The site on fungal transcription elongation factor 1 homolog asks a binder to satisfy two kinds of chemistry at once. A strand offers backbone groups for hydrogen bonding, while the neighboring helix presents small alanines among aromatic rings and charged glutamates. The binder here is a nanobody, and every structure and change in binding described is a computer prediction, not a measurement.

Target sequence: MGKRKKSSKKPAGGKRKDPLETSFTCLYCHHEKAVTVKLDRKEGIAYLSCKICSQAYQSKVNHLTEPIDIYSEWIDAADEAEKGLK

Starting nanobody: DVQLVESGGGLVQPGGSLRLSCAASGFTFSRYNMGWFRQAPGKEREFIGAITARKDHLFYAVSEWGRFTISRDNSKNTLYLQMNSLRPEDTAVYYCAAARGIHYGNPETYDYWGQGTLVTVSS

The predicted pose of the binder on its target:
């Protein structure tokens, strides 16, 4: 399974996609690469949504915030909300 | 003993705004996750969003969430839904709901419900 990940024989000087910005697995429907995060730094808001089950999450953004931070926050928030069931 | 009472509904023109309130009593408001749902005539109850008890995390289910904003004021035991840029499709009875724990937009996980407030968006 030669993956193009190591077969990038040479960074052809093309713009490197930010490895931090990516699609994520959905917490609820479990589809891989179904969750995206859009950062609106002008409004200071991050939007997370799943393209499969339409779950959405919104959080604050500052100049240091990255998509993975919002995804992690979403996971933690859902987990904490569920713990209230105890 | 537990009560959730929605208010602020009414008739509004398309493009208008409304702020709904949900006054809570009979439980420690700050320890409950809160949600908003709506139901149009002949349709299933639809999840709008929720705000967690801790850190006010915001979960939304509608792709147009930029028009709706949920907030809470623990000093007044009140949950809010700010609705902007209203459309006829937003016409529905709006319900608030509360639970110590929730599974995002699953209404079966909510323990307490208000009786609803009617919002009509019509010219």
């Amino acid at each position: 399974m030669g993956k193009r990940k190591k077969s990038s024989k040479k960074p052809a000087g093309g713009k490197r996609k930010d490895p931090l910005e990516t699609s994520f697995t959905c917490l609820y429907c479990h589809h891989e690469k179904a969750v995206t995060v859009k950062l609106d730094r002008k409004e200071g808001i991050a939007y997370l949504s799943c393209k499969i089950c339409s779950q959405a999450y919104q959080s604050k953004v500052n100049h240091l915030t990255e998509p993975i931070d919002i995804y992690s926050e979403w996971i933690d928030a859902a987990d904490e909300a569920e713990k209230g069931l105890k | 003993d537990v009560q959730l009472v929605e208010s602020g509904g009414g008739l509004v023109q398309p493009g208008g705004s409304l702020r709904l309130s949900c006054a809570a009593s009979g439980f420690t408001f700050s320890r409950y996750n809160m949600g908003w749902f709506r139901q149009a005539p002949g349709k299933e109850r639809e999840f709008i969003g929720a705000i967690t008890a801790r850190k006010d995390h915001l979960f939304y289910a509608v792709s147009e969430w930029g028009r709706f904003t949920i907030s809470r004021d623990n000093s007044k035991n009140t949950l809010y839904l700010q609705m902007n840029s209203l459309r006829p499709e937003d016409t529905a009875v709006y319900y608030c709901a509360a639970a110590r724990g929730i599974h995002y937009g699953n209404p079966e996980t909510y323990d307490y419900w208000g009786q609803g407030t009617l919002v009509t968006v019509s010219s």

Numbering is sequential along each chain and follows no antibody scheme. At the start, nanobody Leu58 and Tyr60 pair through their backbones with target Gln58 and Ala56, while CDR2 and CDR3 meet the helix. Each mutant is built on the best design so far, called the current lead.

The first mutant has histidine in place of Asn33, a CDR1 residue that only grazes target Ala81. Its predicted association is strongly disfavored relative to the starting design. No reliable bound arrangement emerges, so contacts cannot say why the ring fares poorly in this setting.

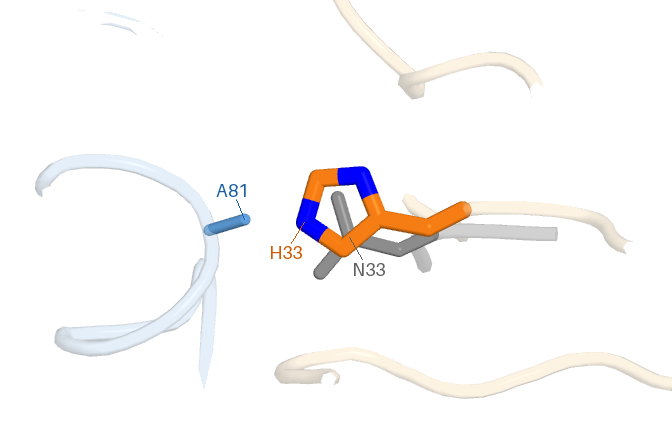
Histidine in place of Asn33 near target Ala81, with the old side chain gray, the new one orange and the target blue. Here and below, any dashes link polar atoms that lie close in one sampled model; the discussion ignores those that don't recur across predictions.

Leucine in place of Phe59 alters a CDR2 residue that lies against target Tyr57, Trp74, Ala77 and Ala78. The binder is predicted to hold on far more loosely than the current lead does. Its placement is uncertain, but leucine probably cannot cover this hydrophobic patch as a broad aromatic ring can.

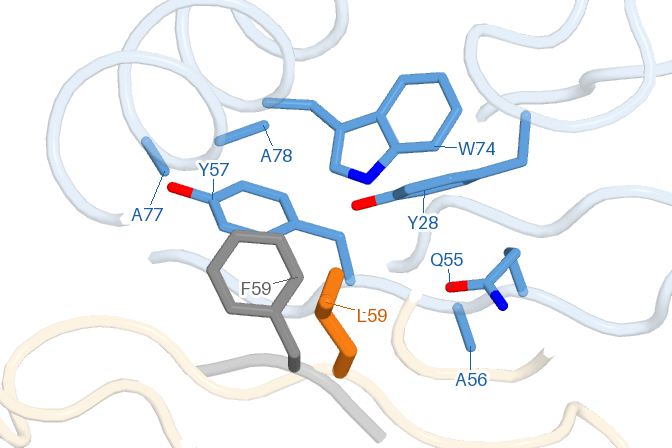
Leucine in place of Phe59, with target Tyr57, Trp74, Ala77 and Ala78.

In CDR3, aspartate in place of Ile102 changes a residue whose backbone hydrogen-bonds to that of target Ala81. This is likely a major setback, and the complex cannot be modelled with confidence. Aspartate could make the same bond, so the cost may lie in bringing a negative charge toward an acidic helix.

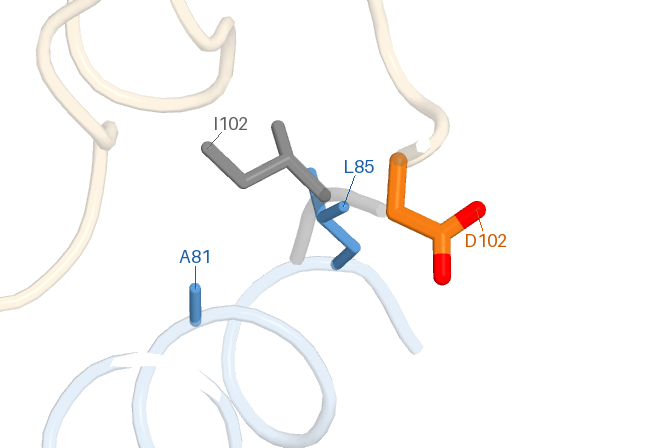
Aspartate in place of Ile102, with target Ala81 and Leu85.

Isoleucine in place of His103 removes a CDR3 hydrogen bond to target Glu82. The result is a predicted gain in affinity, and this mutant becomes the current lead. Ile103 rests against target Glu82 and Leu85, and binder Tyr104 gains a hydrogen bond to target Trp74. Nonpolar packing seems to suit this spot better than a polar bond that must compete with water.

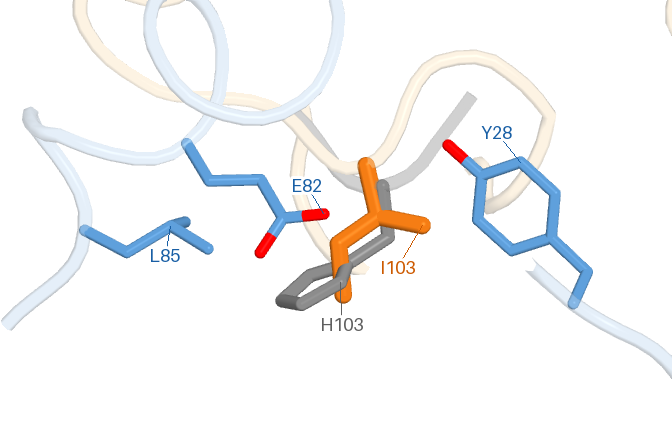
Isoleucine in place of His103, with target Tyr28, Glu82 and Leu85.

Two CDR2 mutations come together, lysine in place of Thr52 and phenylalanine in place of Leu58. The threonine brushes target Ala81, and the leucine pairs with the backbone of target Gln58. Computed engagement falls far below that of the current lead. There is no dependable structure, and although either larger side chain might crowd the interface, their effects cannot be separated.

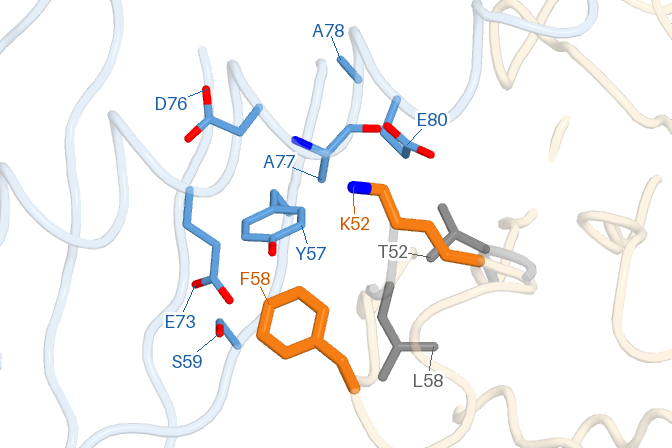
Lysine in place of Thr52 and phenylalanine in place of Leu58, laid onto the earlier design's pose near target Tyr57, Glu73, Ala77 and Glu80.

Isoleucine in place of Asn33 puts a branched hydrocarbon where the amide just reaches target Ala81. Modelled association is heavily disfavored relative to the current lead. The binder finds no convincing placement, and the result suggests that hydrophobicity alone does not satisfy this position.

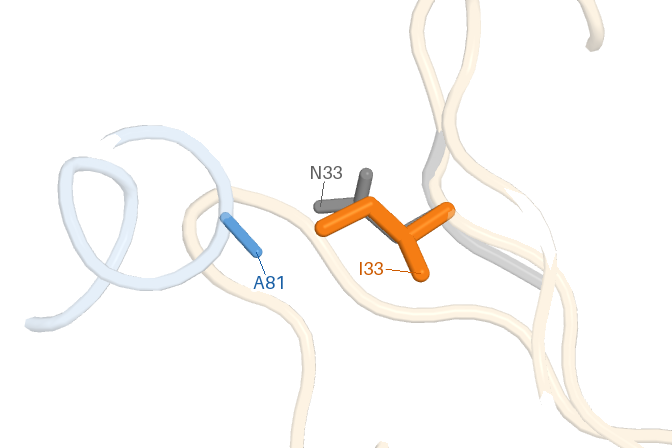
Isoleucine in place of Asn33, laid onto the earlier design's pose beside target Ala81.

Arginine in place of Gly101 adds a long cationic side chain where CDR3 skims target Ala81, Gly84 and Leu85. The binder is expected to hold on about as tightly as the current lead does, so glycine stays. Arg101 lies along target Glu82 and Lys83 and hydrogen-bonds to the latter's backbone, while target Leu85 trades contact with binder Thr109 for binder Ala53 and Arg54. The cost of ordering a flexible side chain may cancel these gains.

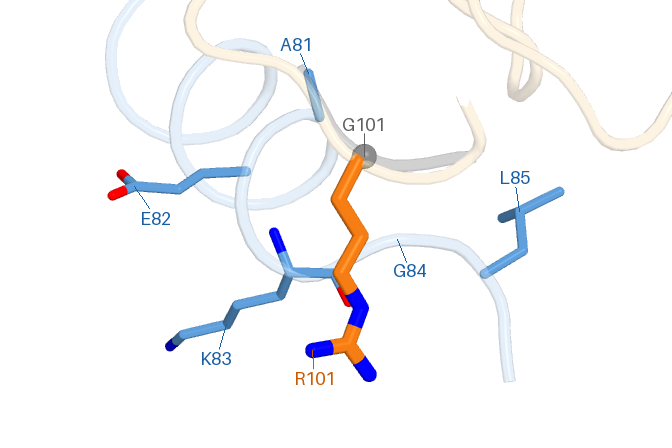
Arginine in place of Gly101, with target Ala81 through Leu85.

Glycine in place of Tyr104 removes a CDR3 ring that sits against target Tyr28 and Gln55 and hydrogen-bonds to target Gln55 and Trp74. This is likely a severe setback. No trustworthy complex results, and the cause need not be the missing ring, since glycine may also leave the loop too flexible.

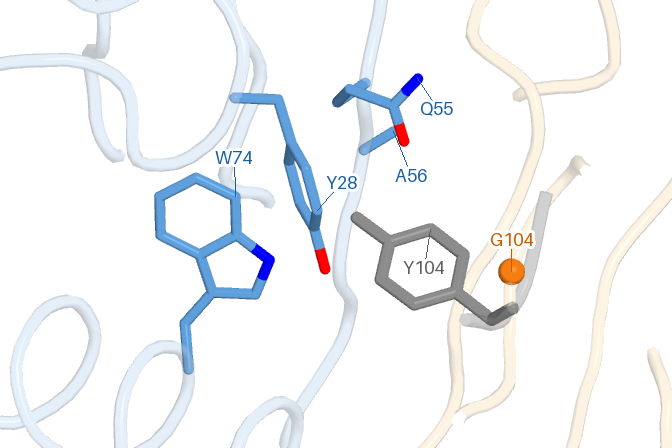
Glycine in place of Tyr104, laid onto the earlier design's pose with target Tyr28, Gln55, Ala56 and Trp74.

Another mutant combines glycine in place of Asn33, at the fringe of target Ala81, with leucine in place of Phe59, which covers target Tyr57, Trp74, Ala77 and Ala78. Predicted affinity drops sharply against the current lead, and the binding geometry is unresolved. The leucine was damaging alone and could account for this, leaving the glycine's part unknown.

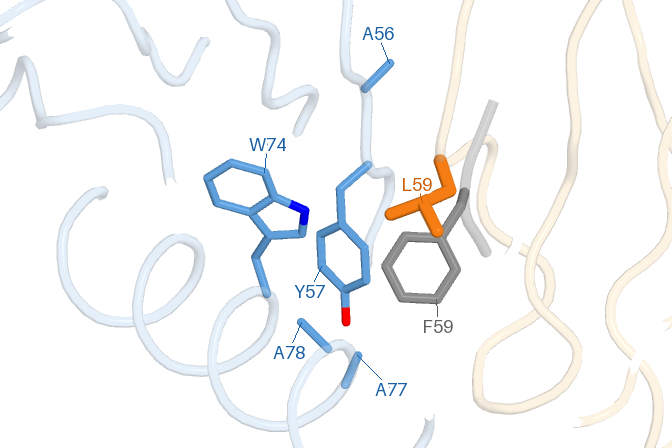
Leucine in place of Phe59, with target Ala56, Tyr57, Trp74, Ala77 and Ala78.

Phenylalanine in place of Leu58 is next paired with histidine in place of Arg100. The leucine shares a backbone bond with target Gln58, and the CDR3 arginine lightly meets target Ala81 and Gly84. Computed engagement is greatly reduced relative to the current lead, with no credible bound structure. Phenylalanine is common to both pairs involving this position so far, but neither isolates it.

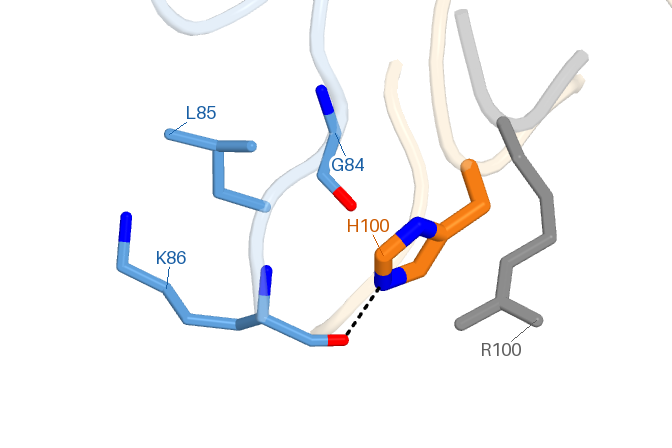
Histidine in place of Arg100, with target Gly84, Leu85 and Lys86.

Proline in place of Tyr104 exchanges the residue that contacts target Tyr28, Gln55 and Trp74 for a small cyclic one. Predicted association is favored over the current lead, and the proline is carried forward with Ile103. Pro104 only grazes target Tyr28, but binder Ile103 now settles against that ring. Since glycine and proline both give up the tyrosine's hydrogen bonds, their opposite outcomes suggest that a restrained loop matters more than those bonds.

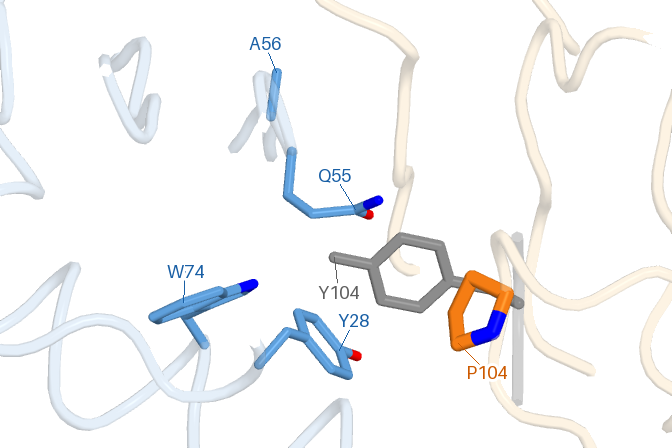
Proline in place of Tyr104, with target Tyr28, Gln55, Ala56 and Trp74.

Glutamine in place of Arg100 neutralizes a residue that now hydrogen-bonds to the backbone of target Leu85. The modelled hold is about as tight as that of the current lead, which is retained. Gln100 brushes target Ala81, Gly84 and Leu85, and binder Arg31 gains contact with that leucine. The original bond may be worth little, or the new contact may offset its loss.

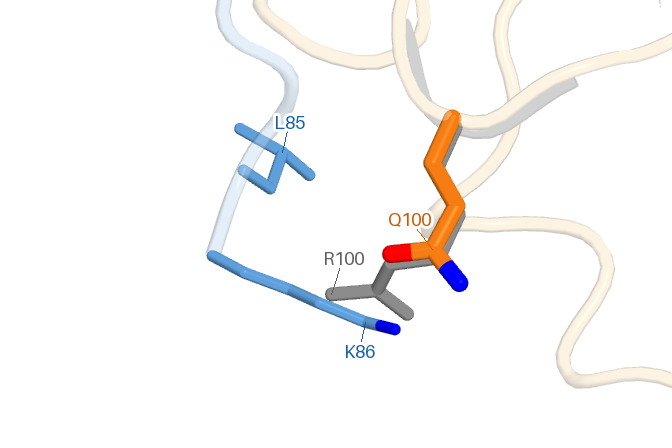
Glutamine in place of Arg100, with target Leu85 and Lys86.

Asparagine in place of Leu58 puts a polar side chain on the residue paired with target Gln58. It is likely a large setback. The backbone hydrogen bond survives, so the contacts do not explain the result. One possibility is that asparagine, a poor strand former, makes the pairing conformation more costly.

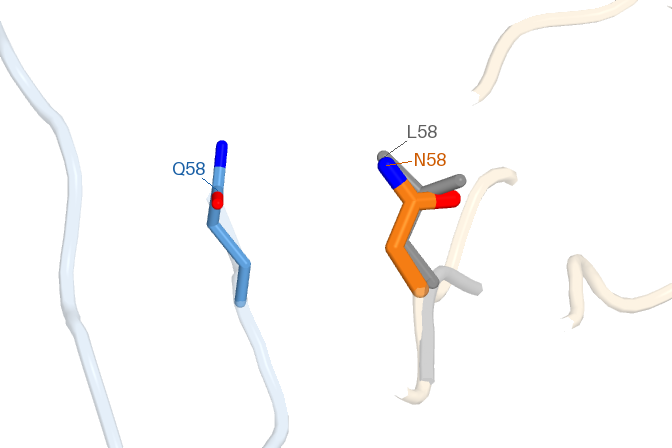
Asparagine in place of Leu58, opposite target Gln58.

Serine in place of Arg54 comes with tyrosine in place of Leu58, both in CDR2. The arginine forms a salt bridge with target Glu80 and also leans on target Leu85, while the leucine pairs with target Gln58. The prediction is a loss of affinity against the current lead. Tyr58 keeps the backbone bond, but Ser54 scarcely reaches the glutamate. The missing salt bridge is a plausible cause, though the tyrosine may contribute.

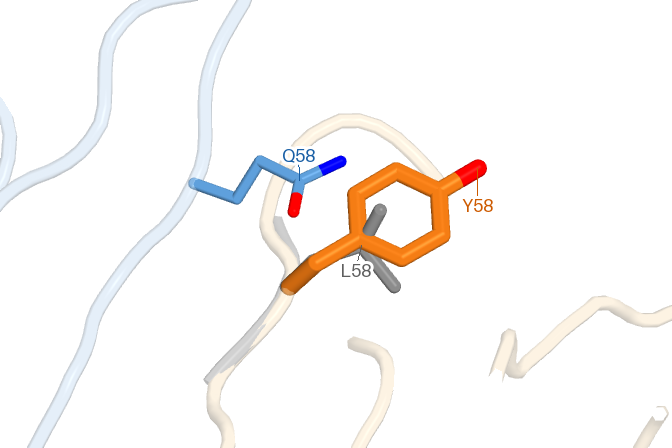
Tyrosine in place of Leu58, opposite target Gln58.

Valine in place of Asn33 replaces an amide that, in the current lead, hydrogen-bonds to the backbone of target Ala81. Computed engagement is much reduced. Val33 makes no lasting target contact, and binder Phe59 loses its contact with target Ala78. Together with the isoleucine result, this suggests that branching close to the backbone fits poorly here.

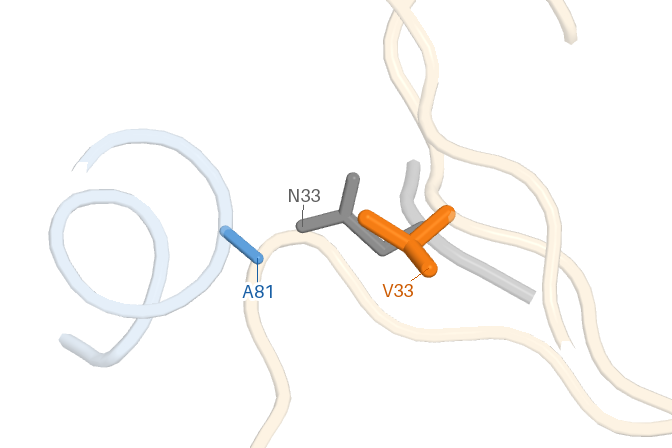
Valine in place of Asn33, beside target Ala81.

Tyrosine in place of Arg31 changes a CDR1 residue that hydrogen-bonds to the backbone of target Lys86. Predicted association is on par with the current lead, and the arginine stays. Tyr31 makes only glancing contact with target Leu85. A bond to the very end of the target chain, which may be mobile, probably adds little.

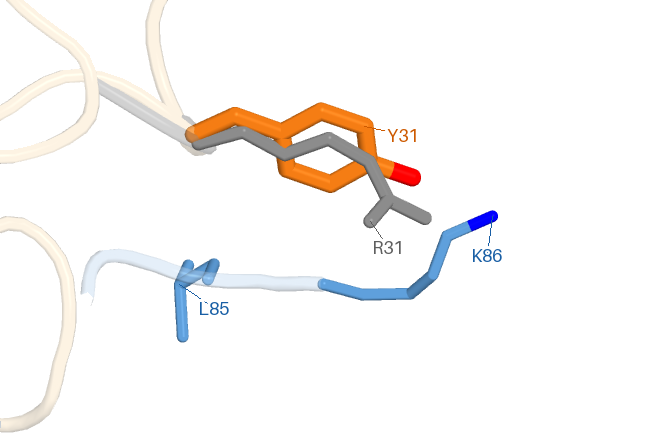
Tyrosine in place of Arg31, with target Leu85 and Lys86.

Histidine in place of Asn33 returns, now with glutamine in place of Gly105. The asparagine bonds to the backbone of target Ala81, while the CDR3 glycine has no persistent target contact. The binder is predicted to hold on far more tightly than the current lead does, and both mutations are kept. His33 rests on target Ala81, and Gln105 lies against target Tyr28 and Gln55, the surface once covered by binder Tyr104. Glutamine may thus restore packing that proline cannot supply. Still, it is never tested alone, and the histidine's earlier poor showing came with a different CDR3, so neither mutation can take the credit.

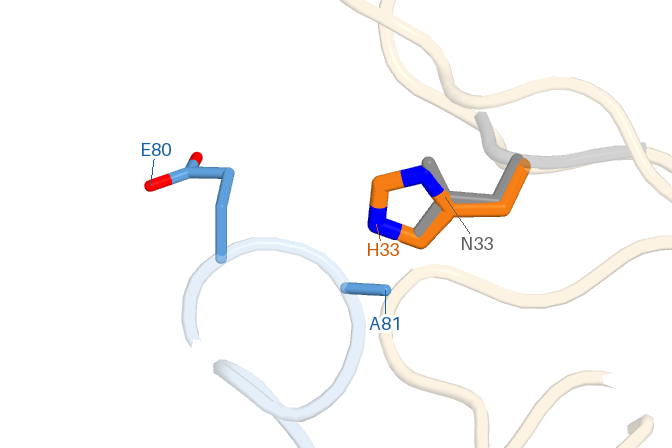
Histidine in place of Asn33, with target Glu80 and Ala81.

This mutant, carrying His33, Ile103, Pro104 and Gln105, is the best of the series. Its interface is modelled with confidence, and its predicted binding is far better than that of the start.

Final nanobody: DVQLVESGGGLVQPGGSLRLSCAASGFTFSRYHMGWFRQAPGKEREFIGAITARKDHLFYAVSEWGRFTISRDNSKNTLYLQMNSLRPEDTAVYYCAAARGIIPQNPETYDYWGQGTLVTVSS

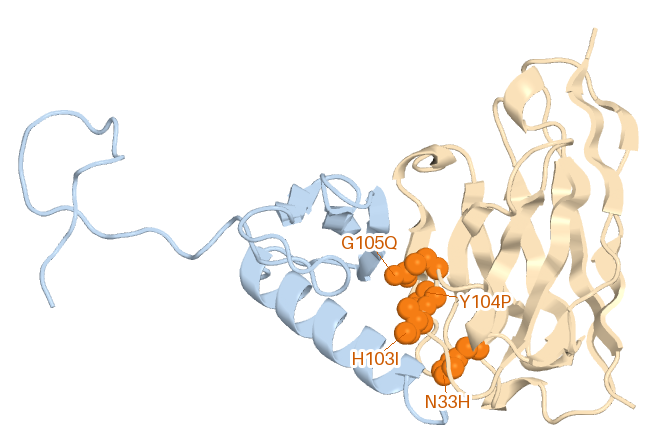
The whole final complex, with the target pale blue, the binder pale orange and side chains that differ from the start as orange spheres.

The predictions favor a binder that pairs with the target strand while covering the helix beside it. Binder Leu58, Tyr60 and Val62 make backbone bonds to target Gln58, Ala56 and Ser54, and framework Trp65 lies across target Tyr47, Leu48, Ser49 and Ala56. Binder His57 and Phe59 span strand and helix, with an aromatic ring preferred to leucine at 59. A positive charge at binder position 54, facing target Glu80, appears worth keeping, though that evidence comes from a double mutant.

In CDR3, the predictions favor isoleucine at 102, where the backbone bonds to target Ala81, a hydrophobic side chain at 103 between target Tyr28 and Leu85, and a rigid proline at 104. Binder His33 and Gln105 are best kept as a pair in that setting. They disfavor valine or isoleucine at binder position 33, asparagine at 58, aspartate at 102 and glycine at 104. The single mutations at binder positions 31, 100 and 101, which rearrange contacts with the target's tail, leave predicted binding about where it was.